# A helical minibinder on a bacterial phasin domain

The surface that the binder covered was made of helices, with aromatic and aliphatic side chains interspersed with serines, threonines and glutamines. It belonged to a bacterial phasin domain-containing protein, and the minibinder, 79 residues long, lay against it with two helices.

Target sequence: MEQERIVKQIVGFYKTTFDSSFNAMTILQEQTEKMMQTALDQSPWIPEEGRKIVGEWMKAYRQGRDDFRSAVDDSYGKVESFFASRTWEDVAQEAKKASKTK

Starting binder sequence: SSEIKEILTELITINTVYSPYLASTIKAAEEEIEEEGGGEGEEEVKELIEILKKALRDNIQVVSALVKLLHEVEEEEEE

Modelled complex:
Amino acid sequence: MEQERIVKQIVGFYKTTFDSSFNAMTILQEQTEKMMQTALDQSPWIPEEGRKIVGEWMKAYRQGRDDFRSAVDDSYGKVESFFASRTWEDVAQEAKKASKTK
Amino acid sequence: SSEIKEILTELITINTVYSPYLASTIKAAEEEIEEEGGGEGEEEVKELIEILKKALRDNIQVVSALVKLLHEVEEEEEE
Repeated sequence: MEQERIVKQIVGFYKTTFDSSFNAMTILQEQTEKMMQTALDQSPWIPEEGRKIVGEWMKAYRQGRDDFRSAVDDSYGKVESFFASRTWEDVAQEAKKASKTK
Repeated sequence: SSEIKEILTELITINTVYSPYLASTIKAAEEEIEEEGGGEGEEEVKELIEILKKALRDNIQVVSALVKLLHEVEEEEEE
């Protein structure tokens, strides 16, 4: 009960903090990408191969960000499934077990 | 109990990976402001940076709390 209650509080706090900060992080990273694209446009001496390398780096960075968001969403789904599969009776039973163990 | 350990471990892992994401994004954004010297949209960027800094501090606390819970669960299972 107490451990499960603390986990629920942490999960709620985590979701709120993550969603807000991830959106802010995405905005800042997109501004960096725009700045890099502008710099490339103003740099005619950079050959096509260099432009391709920067493009692949930005693409990989976005892919990593998307993959991380997917991993977080998947983990949150597991947490929700864990609590959704429990009834008030199951929660009460877990609290009794935790009390005895202590 | 095994499910709780898996959940705690996964949350710890995700939050541990997220902290350097936040830190590197903050650093890059602060460097951009310094280079542009108060360019257009600087106030919005500073606000976003503060959101990330708060999240980084909160994330460290979350990881610490999750690690403590994981150790408590592991101690109870080893009785």

All structures and effects on binding described here were a computer model's estimates, not measurements. Each round made one or two substitutions in the template, meaning the best design up to that point, and compared the variant with it.

## The aromatic centre and the helix ends

In the Tyr18Lys and Glu76Leu variant of round 1, predicted recognition of the target was far poorer than in the template. The binder's Tyr18 had rested against the target's Phe18, Met25 and Phe68, and hydrogen-bonded to the target's Ser21 and Phe22 backbone. The binder's Glu76 had hydrogen-bonded to the target's Gln3. The variant could not be placed reliably. Putting a charge among nonpolar side chains was a plausible cause, although the two changes were not separated.

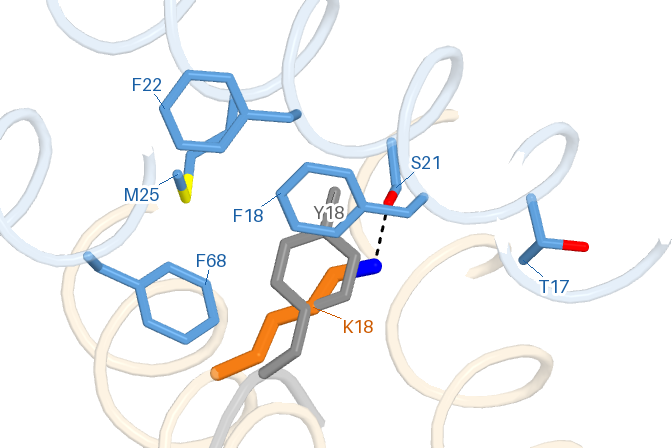
Tyr18Lys near the target's Phe18, Ser21, Met25 and Phe68, with the old side chain gray, the new one orange and target residues blue. Throughout, dashed lines are the polar contacts of just the one model drawn; the text goes by what most predictions agree on, which may be fewer bonds.

Once Ile7Pro was in the sequence, in round 2, expected affinity was about unchanged. The binder's Ile7 had lain against the target's Val79 and Phe82, whereas proline only grazed Val79. Proline usually disrupts helices, but it may have been tolerated this near the start of one, and the binder's Ile4 gained a contact with the target's Phe83. The template stayed.

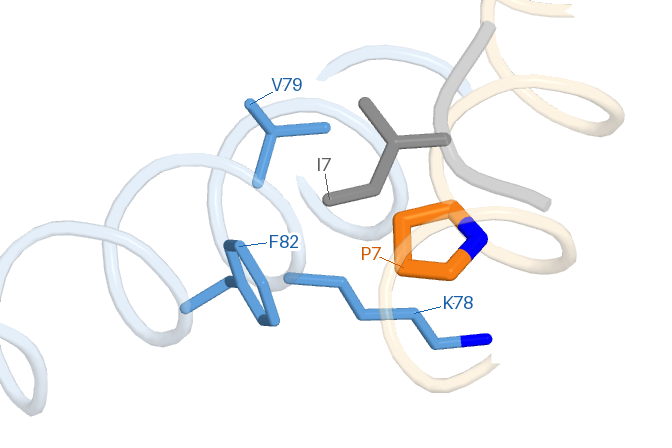
Ile7Pro beside the target's Lys78, Val79 and Phe82.

The Tyr18Phe and Ile49Tyr variant of round 3 probably bound the target far worse, and its position on the target was uncertain. Phenylalanine kept the ring at binder position 18 but lacked the hydrogen-bonding hydroxyl. Tyrosine added bulk where the binder's Ile49 had only brushed the target's Leu28. Either could have been responsible.

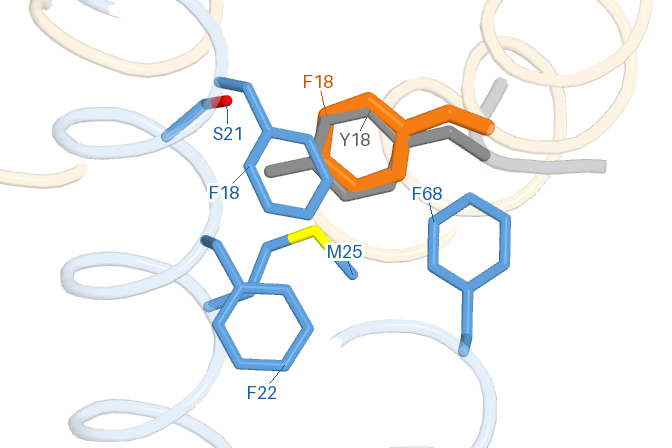
Tyr18Phe among the target's Phe18, Ser21, Phe22, Met25 and Phe68.

## The second helix and its neighbours

Round 4 set Ala55Ser and Leu69Lys against the template, and the predicted advantage in binding went to the template. The binder's Ala55 had sat at the edge of contact with the target's Thr17 and Ser21, and serine made a hydrogen bond to Ser21. Lysine at binder position 69 still lay on the target's Ile6, as leucine had. The contacts showed no obvious loss, but the cost of drawing polar groups out of water may have outweighed the new bond.

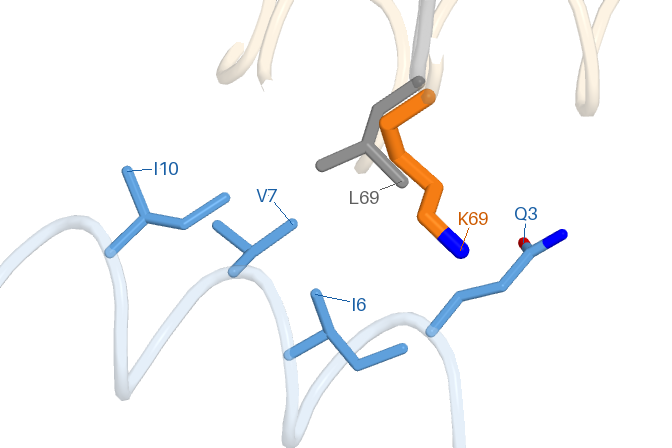
Leu69Lys near the target's Gln3, Ile6, Val7 and Ile10.

What Leu48Phe and Glu79Ala did to modelled binding in round 5 was weaken it. Phenylalanine met the same target residues as the binder's Leu48 had, namely Ala24, Ile27 and Leu28, and the binder's terminal residue 79 had no lasting contact in either form. A rigid ring may have fitted this aliphatic patch less well, but the contacts left the result unexplained.

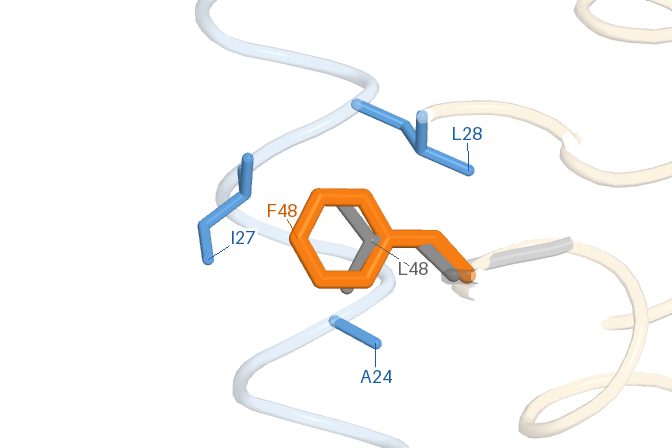
Leu48Phe against the target's Ala24, Ile27 and Leu28.

For the Tyr18Leu and Leu52Tyr variant of round 6, the computed strength of binding shrank sharply, and no dependable arrangement of the complex emerged. Leucine removed both ring and hydroxyl from binder position 18. The binder's Leu52 had nestled among the target's Ser21, Ala24, Met25 and Leu28, where tyrosine may have been too large.

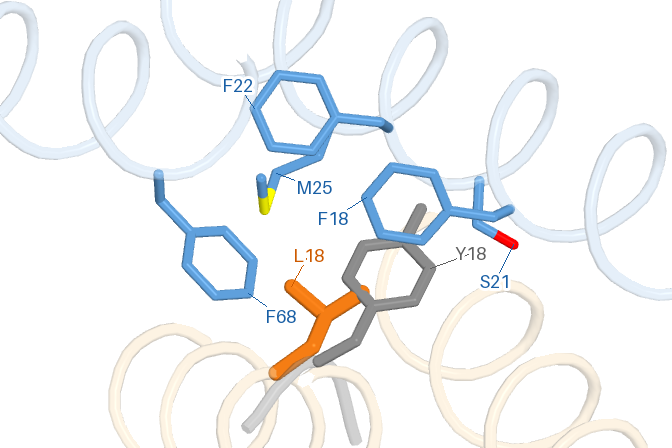
Tyr18Leu among the target's Phe18, Ser21, Phe22, Met25 and Phe68.

In the Leu22Phe variant of round 7, predicted recognition was far poorer than in the template. The binder's Leu22 had made only glancing contact with the target's Ser21 and Met25, yet this one change left the binder without a well-defined placement. The ring may have crowded the interface or disturbed the packing between the binder's own helices.

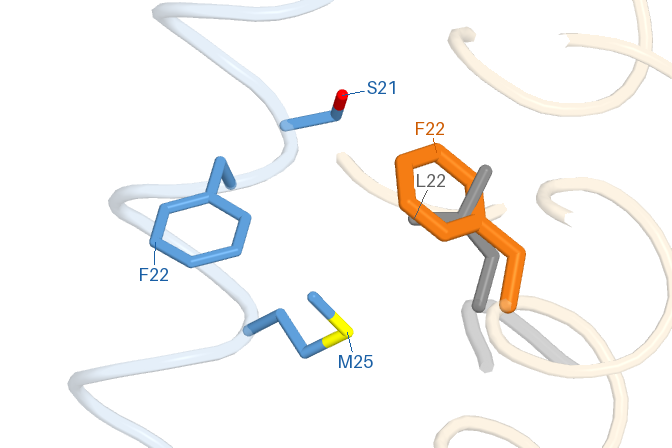
Leu22Phe beside the target's Ser21, Phe22 and Met25.

Once Leu8Asp and Glu76Asn were in the sequence, in round 8, expected affinity was much lower, and the complex again could not be modelled with confidence. The binder's Leu8 had scarcely reached the target's Val7, and its Glu76 had bonded to the target's Gln3. Aspartate, being charged and a poor helix former, may have unsettled the first helix, though a contribution from the asparagine could not be excluded.

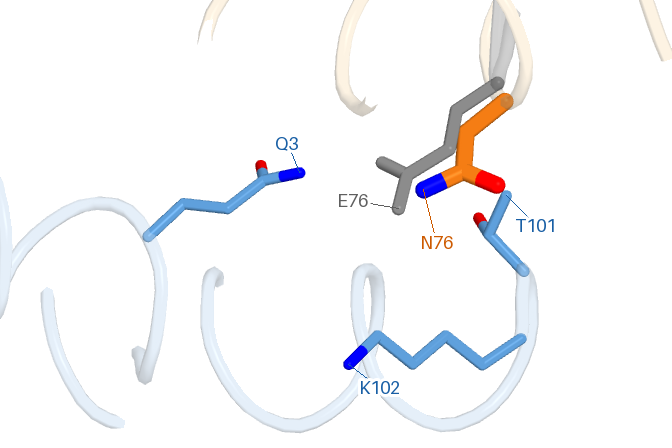
Glu76Asn laid onto the earlier design's pose, with the target's Gln3, Thr101 and Lys102.

The Leu52Met and Asp58Glu variant of round 9 probably bound the target about equally. Methionine kept leucine's contacts with the target's Ala24, Met25 and Leu28 but not Ser21. Glutamate stayed on the target's Phe13 and added a hydrogen bond to its Thr17, while the binder's first helix lost some packing on the target's Met25 and Leu28. Gains and losses may have cancelled, and the starting design remained the template.

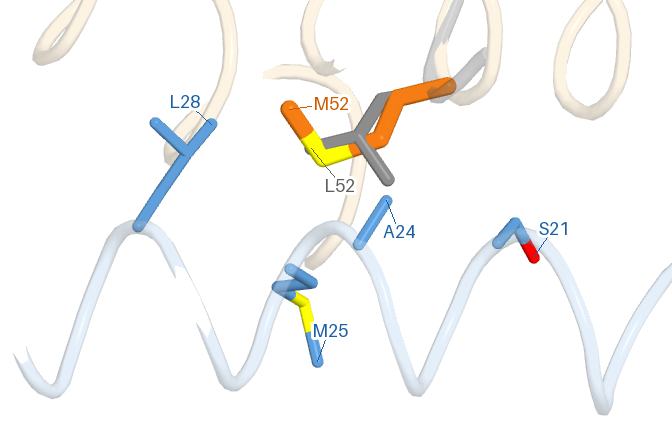
Leu52Met among the target's Ser21, Ala24, Met25 and Leu28.

## The first helix and the residues opposite

Round 10 set Asn15Val and Ala28Thr against the template, and the predicted advantage went to the variant. Valine lay on the target's Tyr14, as the binder's Asn15 had, but offered the ring a nonpolar surface. Threonine just reached the target's Thr32, where the binder's Ala28 had made no steady contact. The binder's Glu36 also came against the target's Met35, while its Ile14 left the target's Phe68. Better hydrophobic matching was a likely reason, though neither substitution was tested alone. Both entered the template.

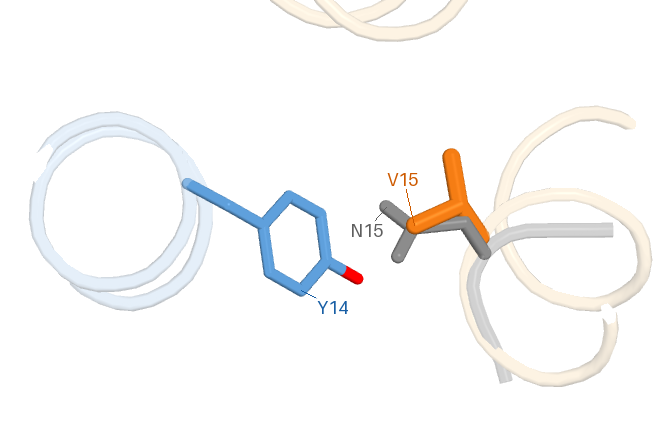
Asn15Val beside the target's Tyr14.

What Glu10Asn and Ala55Leu did to modelled binding in round 11 was weaken it greatly. The binder's Glu10 had formed a hydrogen bond with the target's Ser75 and a salt bridge with its Lys78, and asparagine kept neither. Leucine at binder position 55 pressed on the target's Ser21, which alanine had hardly touched. Further along, the binder's Thr25 and Glu32 lost their hydrogen bonds to the target's Gln29 and Thr32, suggesting that the added bulk had shifted the helices.

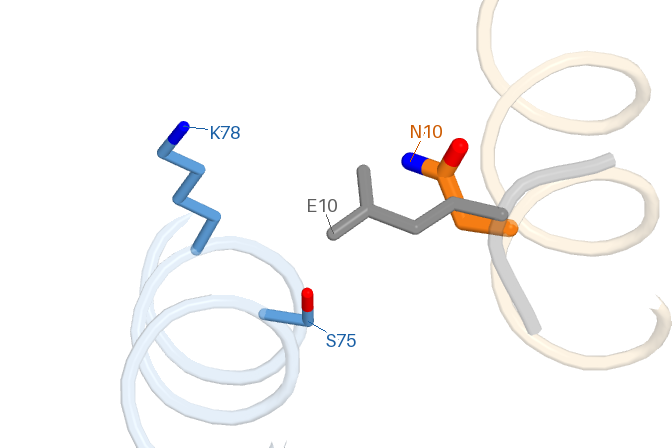
Glu10Asn near the target's Ser75 and Lys78.

For the Ile14Tyr and Thr25Leu variant of round 12, the computed strength of binding shrank. The binder's Ile14 had rested on the target's Val72, whereas tyrosine met the target's Phe68, Ala71 and Ser75. Leucine kept the contact of the binder's Thr25 with the target's Met25, but gave up packing on its Leu28 and the hydrogen bond to its Gln29. The larger side chains apparently traded away a better fit, and neither was kept.

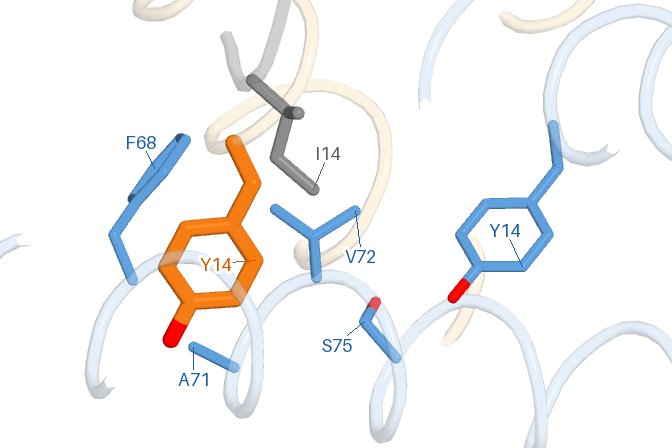
Ile14Tyr near the target's Tyr14, Phe68, Ala71, Val72 and Ser75.

In the Glu10Lys variant of round 13, predicted recognition was about equal to that of the template, which was retained. The bond to the target's Ser75 vanished, and the salt bridge to its Lys78 gave way to two positive charges close together. These interactions evidently mattered little, perhaps because water screened them. That made Ala55Leu the likelier source of the loss in round 11.

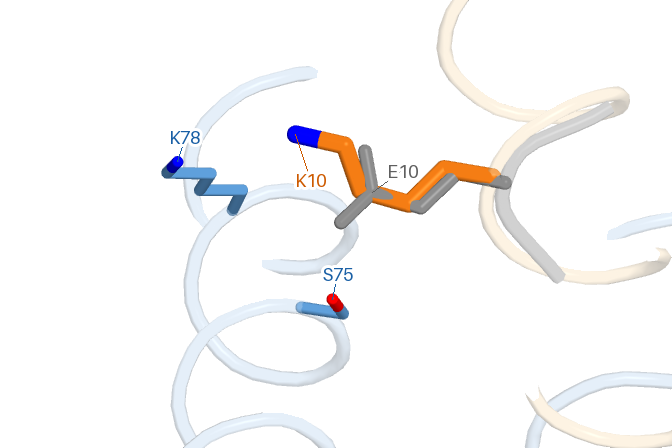
Glu10Lys near the target's Ser75 and Lys78.

Once Ala65Val was in the sequence, in round 14, expected affinity was essentially unchanged. Valine rested on the target's Ile10 just as alanine had, and the binder's Leu69 picked up a contact with the target's Gln3. There seemed to be room for the extra methyl groups but little to gain from them, and alanine stayed.

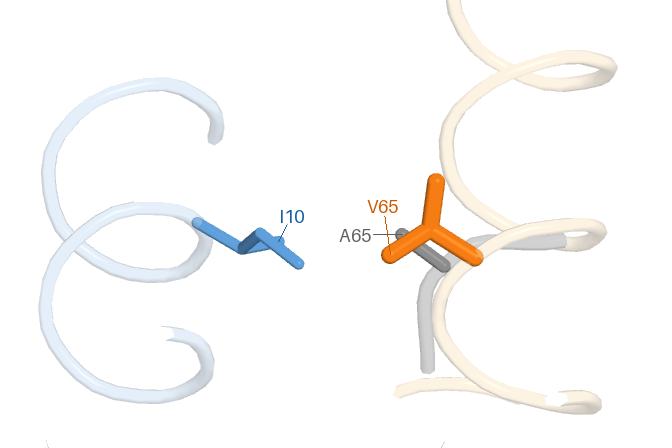
Ala65Val against the target's Ile10.

## The outer stretches of both helices

The Glu76Met variant of round 15 probably bound the target better. Glutamate had hydrogen-bonded to the target's Gln3, whereas methionine settled on the target's Trp88 and Ala92. Its flexible, sulfur-containing side chain suited an aromatic neighbour, and covering this nonpolar patch was presumably worth more than the lost bond. Leucine had also been tried here, but only alongside Tyr18Lys, which could have masked any benefit. Met76 joined the template.

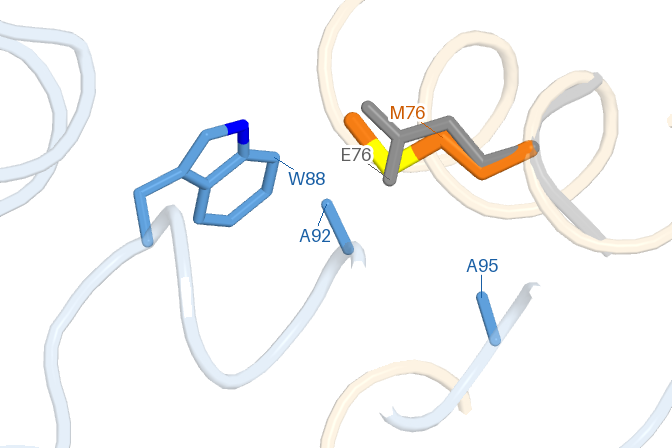
Glu76Met with the target's Trp88, Ala92 and Ala95, the old binder laid onto the new pose.

Round 16 set Ile7Val and Glu10Asp against the template, and predicted binding was roughly a tie. Valine touched the target's Val79 and Phe82, where isoleucine had touched its Lys78 and Phe82. Aspartate kept the salt bridge to the target's Lys78 but no longer reached its Ser75. Both binder positions again appeared tolerant, and the template stood.

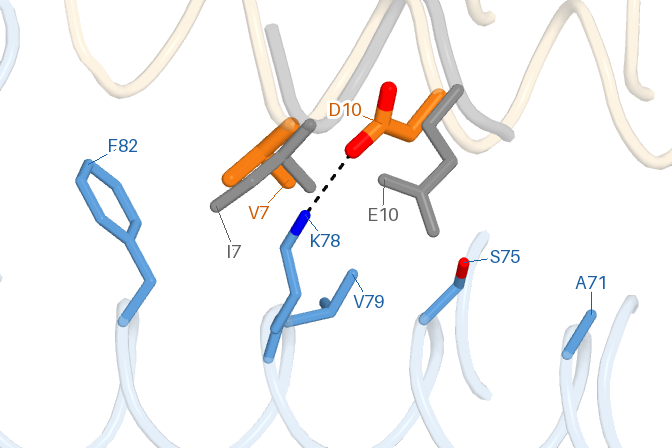
Glu10Asp and Ile7Val near the target's Ser75, Lys78, Val79 and Phe82.

What Val15Leu and Asp58Asn did to modelled binding in round 17 was strengthen it. The binder's Val15 had lain on the target's Tyr14, but leucine met the target's Tyr76, as did the binder's Leu11. Asparagine kept aspartate's place on the target's Phe13 while removing a negative charge beside the ring. Longer nonpolar reach, the neutral amide or both could have helped, and the pair was carried forward.

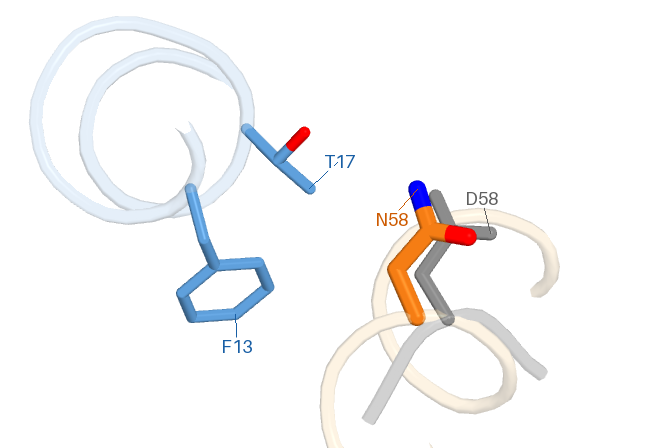
Asp58Asn beside the target's Phe13 and Thr17.

For the Ile7Leu and Gln61Glu variant of round 18, the computed strength of binding persisted at about the same level. Leucine matched isoleucine's contacts with the target's Lys78, Val79 and Phe82, and binder residue 61 stayed clear of the target in both forms. The binder's Leu11 gained contacts while its Leu15 and Ile51 lost some, with no evident net effect. Neither substitution was adopted.

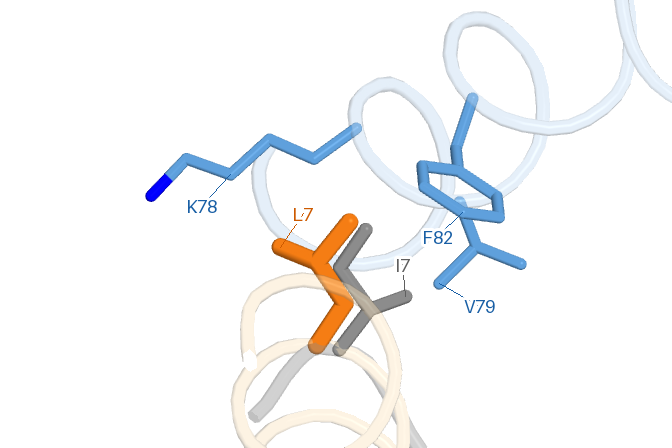
Ile7Leu against the target's Lys78, Val79 and Phe82.

## The interface as a whole

The best design was the one from round 17. It differed from the start by Asn15Leu, Ala28Thr, Asp58Asn and Glu76Met, had a confidently modelled interface, and was predicted to bind far better.

Final binder sequence: SSEIKEILTELITILTVYSPYLASTIKTAEEEIEEEGGGEGEEEVKELIEILKKALRNNIQVVSALVKLLHEVEEMEEE

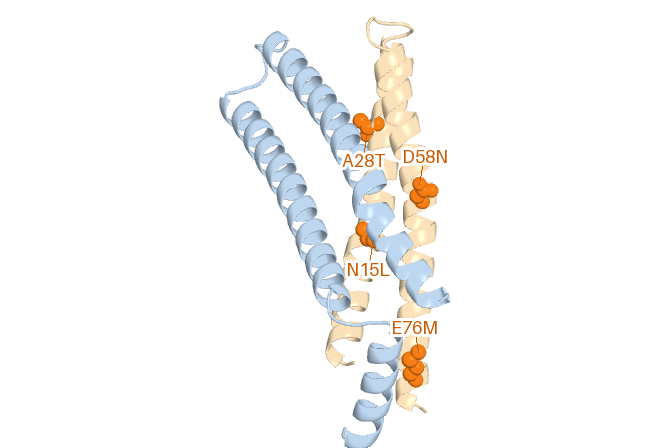
The final complex, with the target pale blue, the binder pale orange and the side chains that differ from the start as orange spheres.

The predictions favored a mostly nonpolar binder face built around Tyr18, with its ring among the target's Phe18, Met25 and Phe68 and its hydroxyl available for hydrogen bonding. Every variant that replaced it fared far worse, though each carried a second change. Aliphatic side chains at binder positions 14, 48 and 52 and threonine at 25 completed this centre.

Further out, the predictions favored uncharged side chains against the target's aromatic rings. The clearest case was methionine at binder position 76, on the target's Trp88. Leucine at 15, on the target's Tyr76, and asparagine at 58, on its Phe13, were favored as a pair, and threonine at 28 only together with a change at 15. Binder positions 7, 10 and 65 tolerated change, and the salt bridge to the target's Lys78 appeared dispensable.

The predictions argued most directly against a bulky ring at binder position 22. Less certainly, because the changes came in pairs, they argued against rings at 14, 48, 49 and 52, replacing the small Ala55, and putting charges in place of Leu8 or Leu69.